# Changing a minibinder against a bacterial HEPN domain-containing protein

Target, a bacterial HEPN domain-containing protein: MKMSLQKWLENGWLRPHKSGKKEIADLLRIIDRDLQDAAGDISADWRFGIAYNAALKLCTILLYAEGYRPEKNLQHYRTIQALPLILGKEHDQDAKYLDTCRNKRNIVEYDYVGDFSNFQPNG

Starting binder: DDDDRRRRDRRAGRRLDARASDAIRRAQRLVEREDDEDDEEDEEEERRERRRLLRRALRLFIRALRPDEEEEDPGHPPPDPP

Here is the predicted structure of the unmutated complex.
Amino acid sequence: MKMSLQKWLENGWLRPHKSGKKEIADLLRIIDRDLQDAAGDISADWRFGIAYNAALKLCTILLYAEGYRPEKNLQHYRTIQALPLILGKEHDQDAKYLDTCRNKRNIVEYDYVGDFSNFQPNG
Amino acid sequence: DDDDRRRRDRRAGRRLDARASDAIRRAQRLVEREDDEDDEEDEEEERRERRRLLRRALRLFIRALRPDEEEEDPGHPPPDPP
Repeated sequence: MKMSLQKWLENGWLRPHKSGKKEIADLLRIIDRDLQDAAGDISADWRFGIAYNAALKLCTILLYAEGYRPEKNLQHYRTIQALPLILGKEHDQDAKYLDTCRNKRNIVEYDYVGDFSNFQPNG
Repeated sequence: DDDDRRRRDRRAGRRLDARASDAIRRAQRLVEREDDEDDEEDEEEERRERRRLLRRALRLFIRALRPDEEEEDPGHPPPDPP
């Protein structure tokens, strides 16, 4: 296709990242722990947030395994948009939907000073 | 009538737990088994299988994030009502 991970690297949207097996295993362990929390007695909104964060960490692992990480700006956006470049064009809709979910979480993060004092810090 | 709603909610929650967690744990085992690091061909096969497992888990997470609406849901209103 026209855009590739290598082209993203040349554009400055990614950096080289050499991940070891320990880093990937640690991220997978975190995902597994988060999924166990989602199985517990929590609200549907909290479960949605856990599922989104797990999907985002999965995308991060896939990008790390290709030897890249996003530059500091727009890290989550770039990680999501890299998904079809890693897994193929049939994942374009997956990336689009995850971006919709990201926008929901960005609004929450931006407005946390207001009425968002109910958010429970678990990280 | 309430049973339909509760069945749907239970199914979505269990699918997220069981199948996605299983794929994640299998991928974790693949990564930990390749500590020998001597065989490059085994590493490539592990990467390929890990990618397949993570793709499966990702699809299951995305399913859990979406409503379980089927294809042409009649509840989807016309795009521009007058």

Every structure and outcome here comes from computer prediction rather than measurement.

## A to L at position 20, R to I at position 66

The starting binder is the current lead. Its helical A20 grazes target L35, and loop residue R66 rests against target Y97. Is predicted binding gained or reduced with these changes?

Result: Greatly reduced, and both are dropped. No reliable binding arrangement emerges. Crowding at 20 or lost charge at 66 could be responsible.

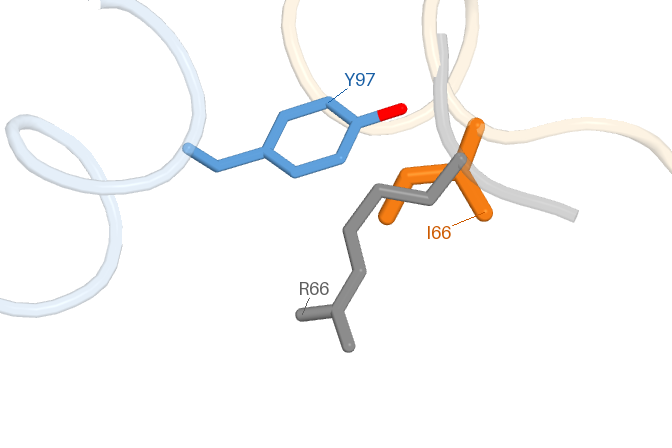
R to I at position 66 beside target Y97, with the old side chain gray, the new orange and target residues blue. In every panel, a dashed line is a polar contact in that particular model; the discussion ignores those that don't recur across predictions.

## R to F at position 47, R to Y at position 55

On the binder's second helix, R47 has no lasting contact, while R55 lies against target L87 and H91. Is this candidate predicted to bind worse than the current lead?

Result: Yes, far worse, with no dependable placement. Rigid rings may substitute poorly for flexible, charged arginines.

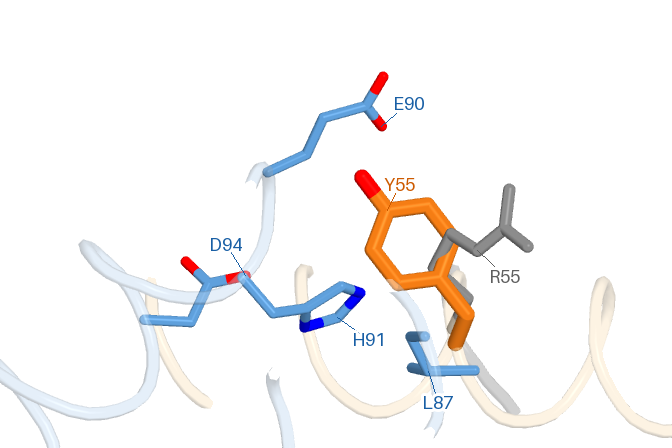
R to Y at position 55, with target L87, E90, H91 and D94.

## R to V at position 50, L to W at position 58

Binder R50 brushes target I24 and A65, and binder L58 nestles against target A55, L58 and L83. Do these changes bring stronger predicted binding?

Result: No, it weakens sharply, and the fit becomes uncertain. Tryptophan may overfill the pocket, though the change at 50 could matter too.

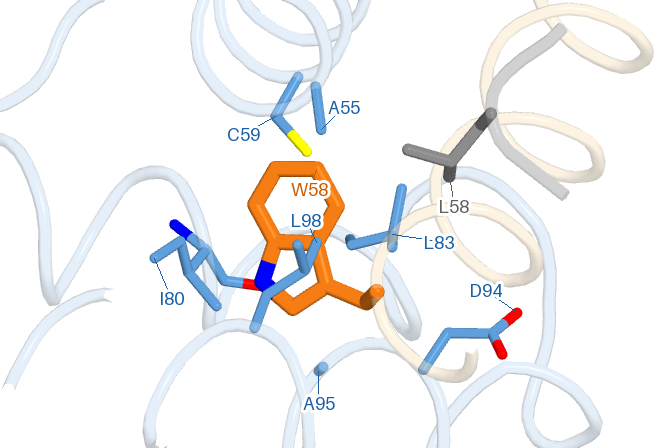
L to W at position 58, overlaid on the earlier pose near target A55, C59 and L83.

## R to H at position 25, R to M at position 66

Binder R25, on the first helix, forms a salt bridge with target D32, and R66 meets target Y97. Is my colleague right to expect poorer binding from this candidate?

Result: Yes, it is predicted to be worse. H25 hydrogen-bonds to D32 and M66 still touches Y97, but the salt bridge disappears, plausibly outweighing new contacts with target C59 and D94.

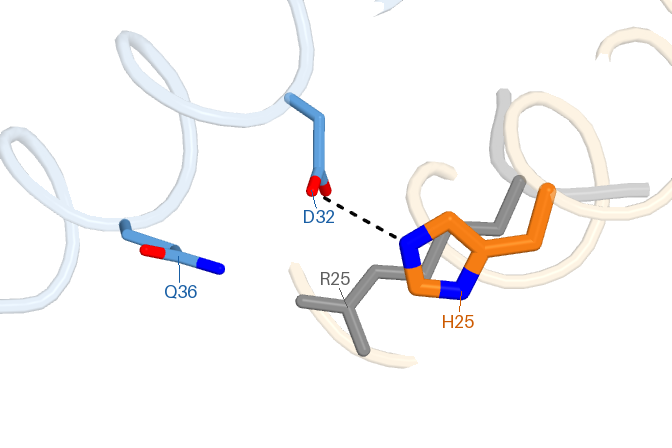
R to H at position 25, with target D32 and Q36.

## E to D at position 43, I to K at position 62

On the binder's second helix, E43 has no steady partner, while I62 presses against target D94 and L98. Would you call this pair a predicted gain or loss?

Result: A large loss, with no trustworthy arrangement. Placing lysine's charge against nonpolar L98 is the likelier cause, despite acidic D94 nearby.

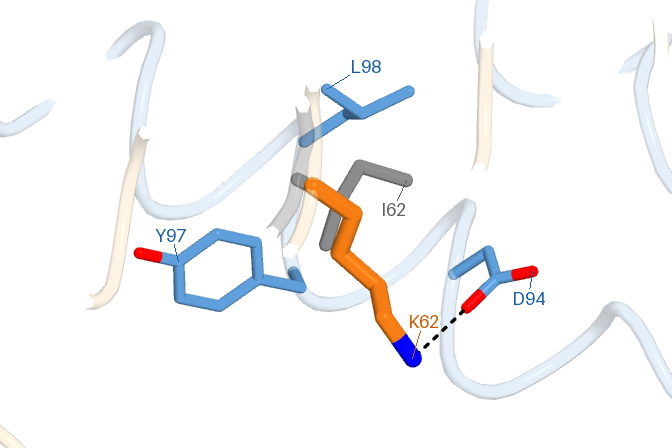
I to K at position 62, with target D94, Y97 and L98.

## D to E at position 17, R to S at position 50

Binder D17, on the first helix, makes no regular contact, and R50 skims target I24 and A65. Should I worry that these changes might wreck binding?

Result: Yes, it is predicted to worsen greatly. E17 forms a salt bridge with target R47, but S50 loses touch and the binder shifts, shedding contacts with target I31, L58 and H91. An added salt bridge need not improve the whole interface.

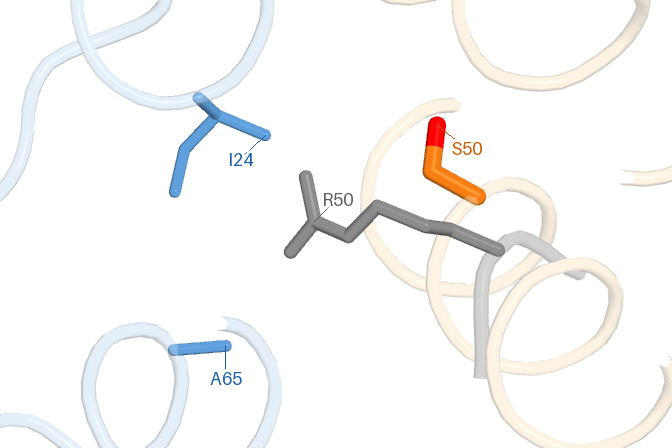
R to S at position 50, with target I24 and A65.

## R to T at position 25, R to N at position 47

Binder R25 pairs with target D32, whereas binder R47 has no stable partner. Does predicted binding rise or fall?

Result: It falls. Neither new residue holds a contact. Both replacements of R25 lose the salt bridge, suggesting that D32 favors a long, positive partner, although neither is tested alone.

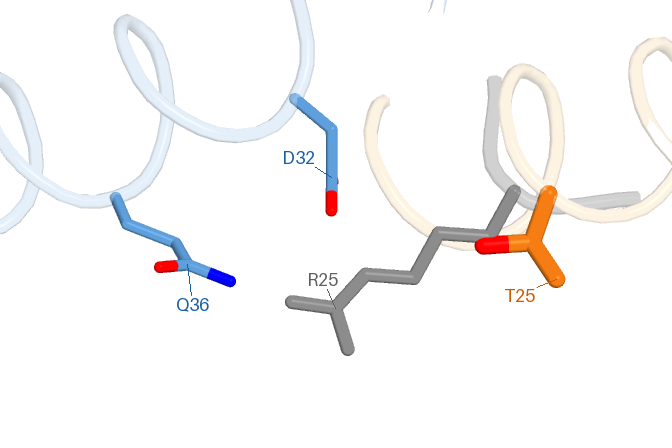
R to T at position 25, with target D32 and Q36.

## I to V at position 24

On the binder's first helix, I24 touches target L28, I31, D32 and L58. Is the valine candidate a worse binder in the prediction?

Result: No, they are comparable, and the starting binder remains the current lead. V24 keeps only L28 and I31, which may be the nonpolar contacts that matter most here.

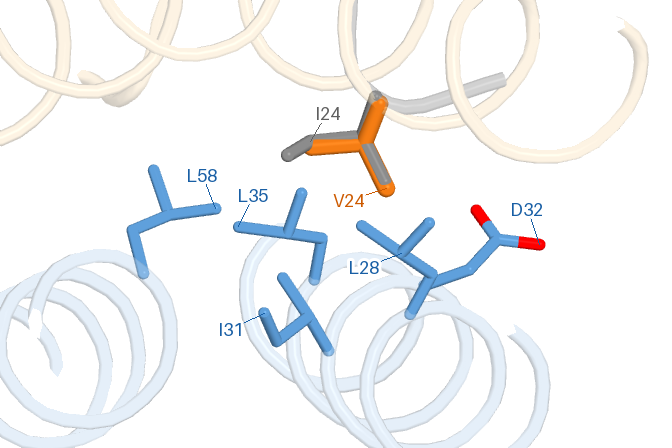
I to V at position 24, with target L28, I31, D32 and L58.

## R to K at position 66, G to Q at position 75

Both sit in the binder's loop tail, where R66 leans on target Y97 and G75 has no consistent contact. Do these changes strengthen predicted binding?

Result: Yes, and this candidate becomes the current lead. K66 keeps the positive charge and the Y97 contact, Q75 stays unengaged, and binder E46 gains a salt bridge with target K21. That distant pairing may help, but neither change can be credited alone.

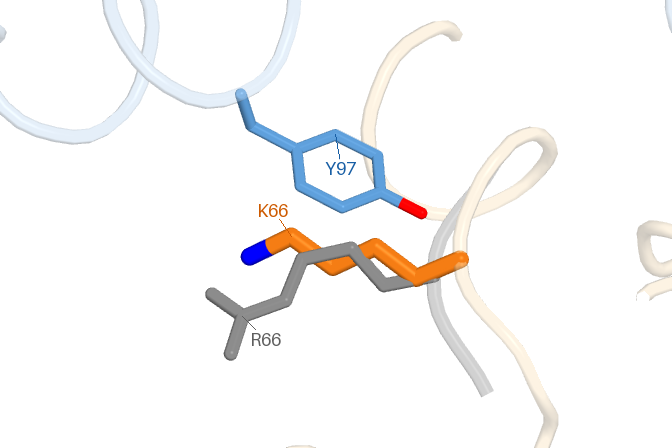
R to K at position 66, with target Y97.

## G to R at position 13, I to V at position 62

Binder G13, on the first helix, just reaches target R47, and I62 sits against target D94 and L98. My colleague expects weaker binding from these changes; do you agree?

Result: Yes, the prediction is weaker. V62 keeps both neighbors, and R13 meets R47 through packing and a backbone hydrogen bond, but the two positive charges may repel. Binder E46 also loses its salt bridge.

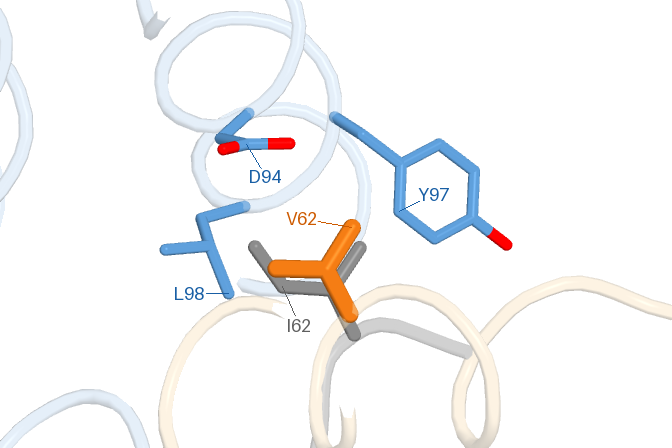
I to V at position 62, with target D94, Y97 and L98.

## D to L at position 17

Binder D17 still has no steady contact with the target. In your view, is leucine a gain or a loss for predicted binding?

Result: A gain, carried forward in the new current lead. L17 packs against target R47 and A51, probably covering nonpolar surface that a short acid leaves unused. Binder R10 gains a salt bridge with target D41 and binder S21 reaches target L35, while a few second-helix contacts lapse.

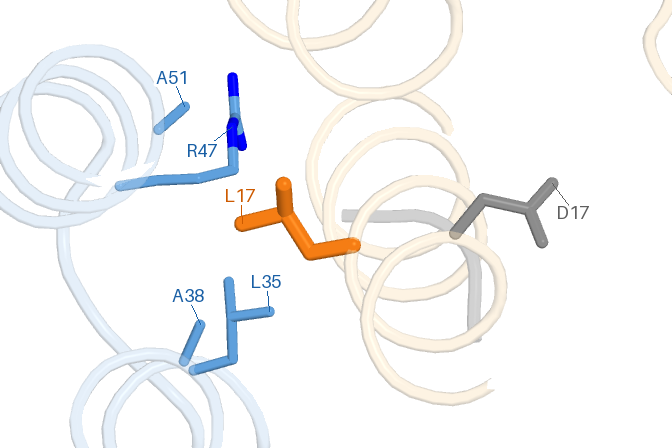
D to L at position 17, with target L35, A38, R47 and A51.

## E to K at position 32, L to D at position 65

Binder E32 touches target A25 and forms a salt bridge with target R29. Binder L65, ending the second helix, sits among target F48, A51, Y52 and C101, with a backbone hydrogen bond to Y97. Should I fear for binding?

Result: Yes, the predicted loss is large, and no convincing pose remains. Either could explain it: lysine would face a like charge, and aspartate would bury a charge in a greasy pocket.

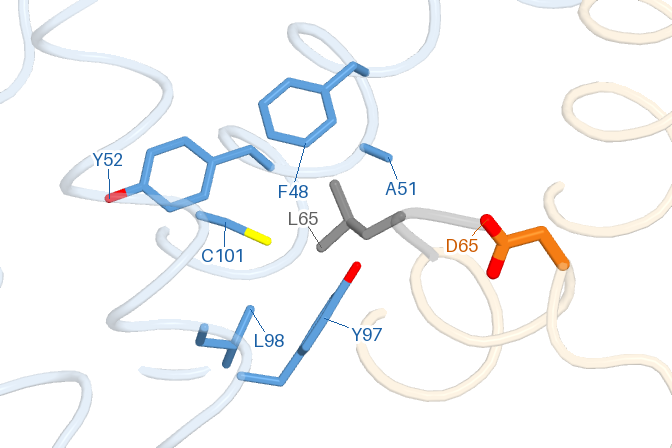
L to D at position 65, overlaid on the earlier pose near target F48, A51, Y52 and C101.

## R to D at position 50

Binder R50 only lightly touches target I24 and A65. Is predicted binding gained or reduced with aspartate?

Result: Severely reduced, with no reliable placement. Such faint contacts do not explain this. Since valine and serine here also accompany large losses, arginine's length or charge may matter.

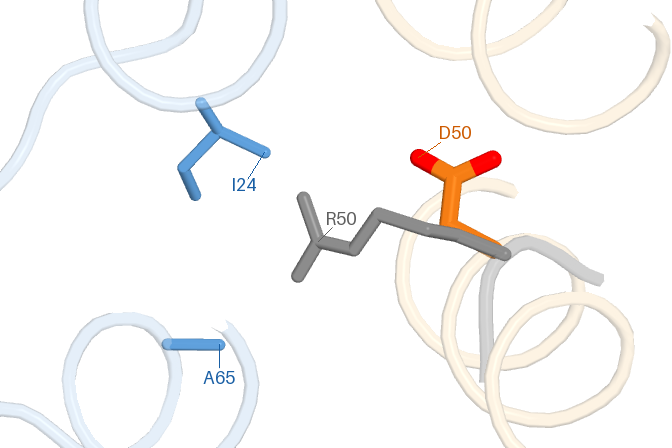
R to D at position 50, with target I24 and A65.

## F to V at position 61, P to Q at position 77

Binder F61, on the second helix, contacts target L35, A54, A55 and L58, while tail residue P77 has no lasting partner. Is this candidate expected to bind worse?

Result: No, about equally, and it is not kept. V61 touches target L35, A51 and A55, and Q77 stays free. Three salt bridges do not all survive: those from binder R10 and E46 go. New hydrogen bonds from binder R14 to the target's A39 and G40 backbone may compensate.

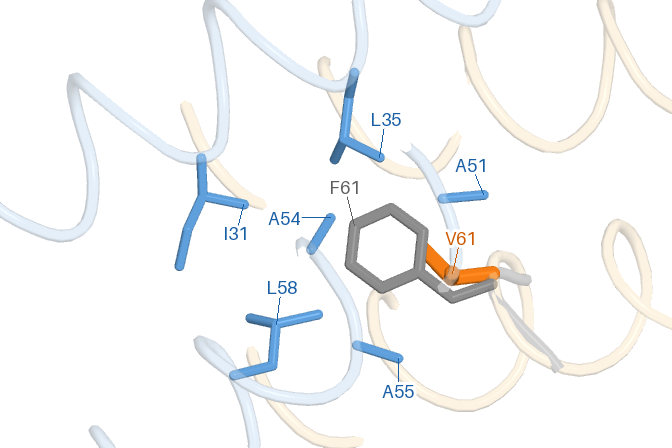
F to V at position 61, with target L35, A51, A54, A55 and L58.

## Q to L at position 28

Binder Q28, on the first helix, lies against target L28 and R29. Does leucine bring stronger predicted binding?

Result: No, it roughly matches the current lead, which stays. The leucine adds target A25 just as binder E32 loses it, perhaps an even trade.

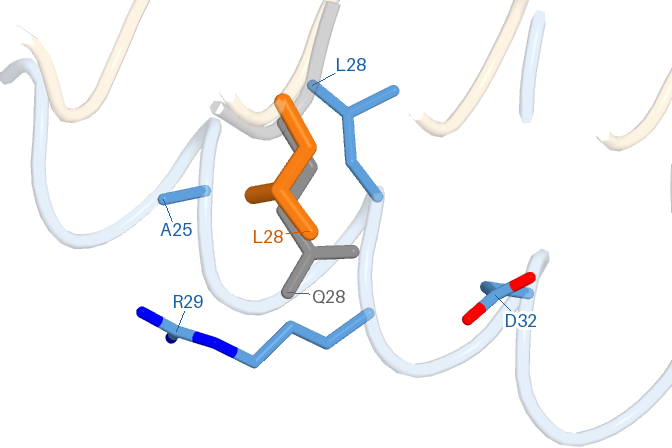
Q to L at position 28, with target A25, L28, R29 and D32.

## E to Q at position 72

Binder E72 lies in the tail without a steady contact. Is my colleague right that glutamine would weaken binding?

Result: No, predicted binding is comparable, and the change is not kept. Q72 is equally unengaged, so the charge here probably matters little.

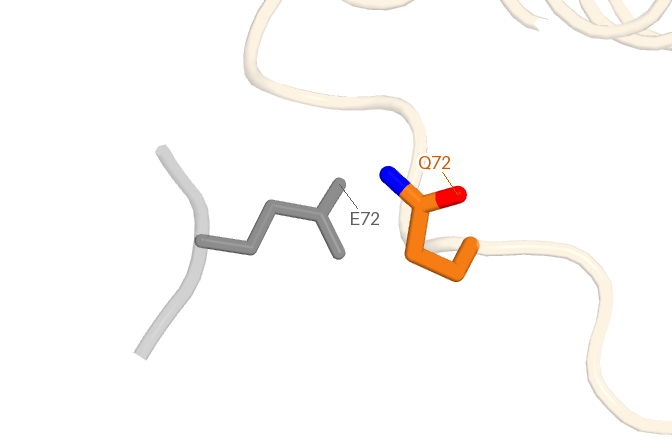
E to Q at position 72, with the old binder overlaid on the new pose and no target residue close enough to draw.

## R to H at position 55, L to V at position 65

Binder R55 rests on target L87 and H91, and L65 occupies the target pocket of F48, A51, Y52 and C101. Would you judge these changes a predicted gain or loss?

Result: A heavy loss, leaving no credible arrangement. Both side chains shorten and may no longer reach their partners, and valine also suits helices less well.

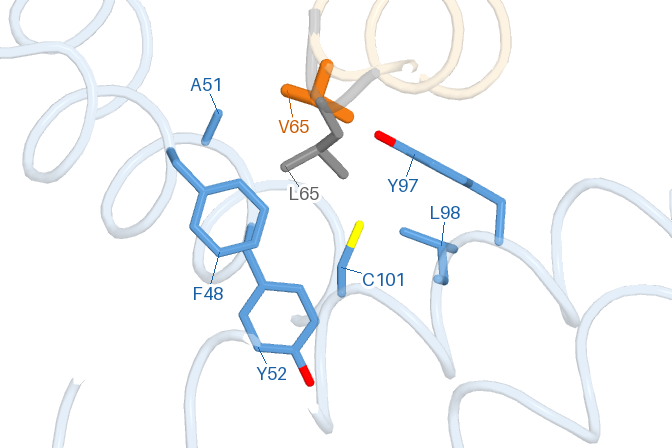
L to V at position 65, with target F48, A51, Y52 and C101.

## What does this target want from a binder?

The best design carries D to L at position 17, R to K at position 66 and G to Q at position 75, and is predicted to bind better than the starting binder.

Final binder: DDDDRRRRDRRAGRRLLARASDAIRRAQRLVEREDDEDDEEDEEEERRERRRLLRRALRLFIRALKPDEEEEDPQHPPPDPP

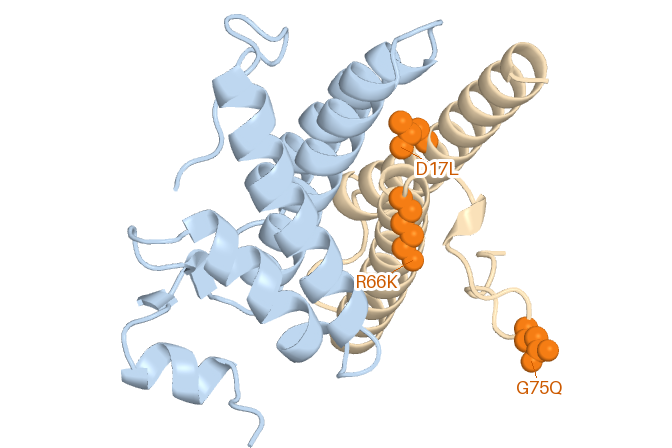
The final complex, with the target pale blue, the binder pale orange and the changed side chains as orange spheres.

The predictions favor two helices presenting nonpolar side chains at binder positions 17, 24, 54, 58, 61, 62 and 65. Leucine at 17 is the only improvement traced to a single change. Valine is tolerated at 24 and apparently at 61, whereas leucine at 58 and 65 and isoleucine at 62 look worth preserving, on evidence from paired changes.

Around that core, the modelled salt bridges join binder R10, R25, E32 and R51 to target D41, D32, R29 and E66 respectively, and binder D35 and E46 to target K21. The predictions also favor keeping arginine at binder positions 50 and 55 and a positive side chain at 66. They argue against aspartate at 50 and, less directly, against charges at 62 or 65, extra bulk at 58, and positive residues facing the target's arginines.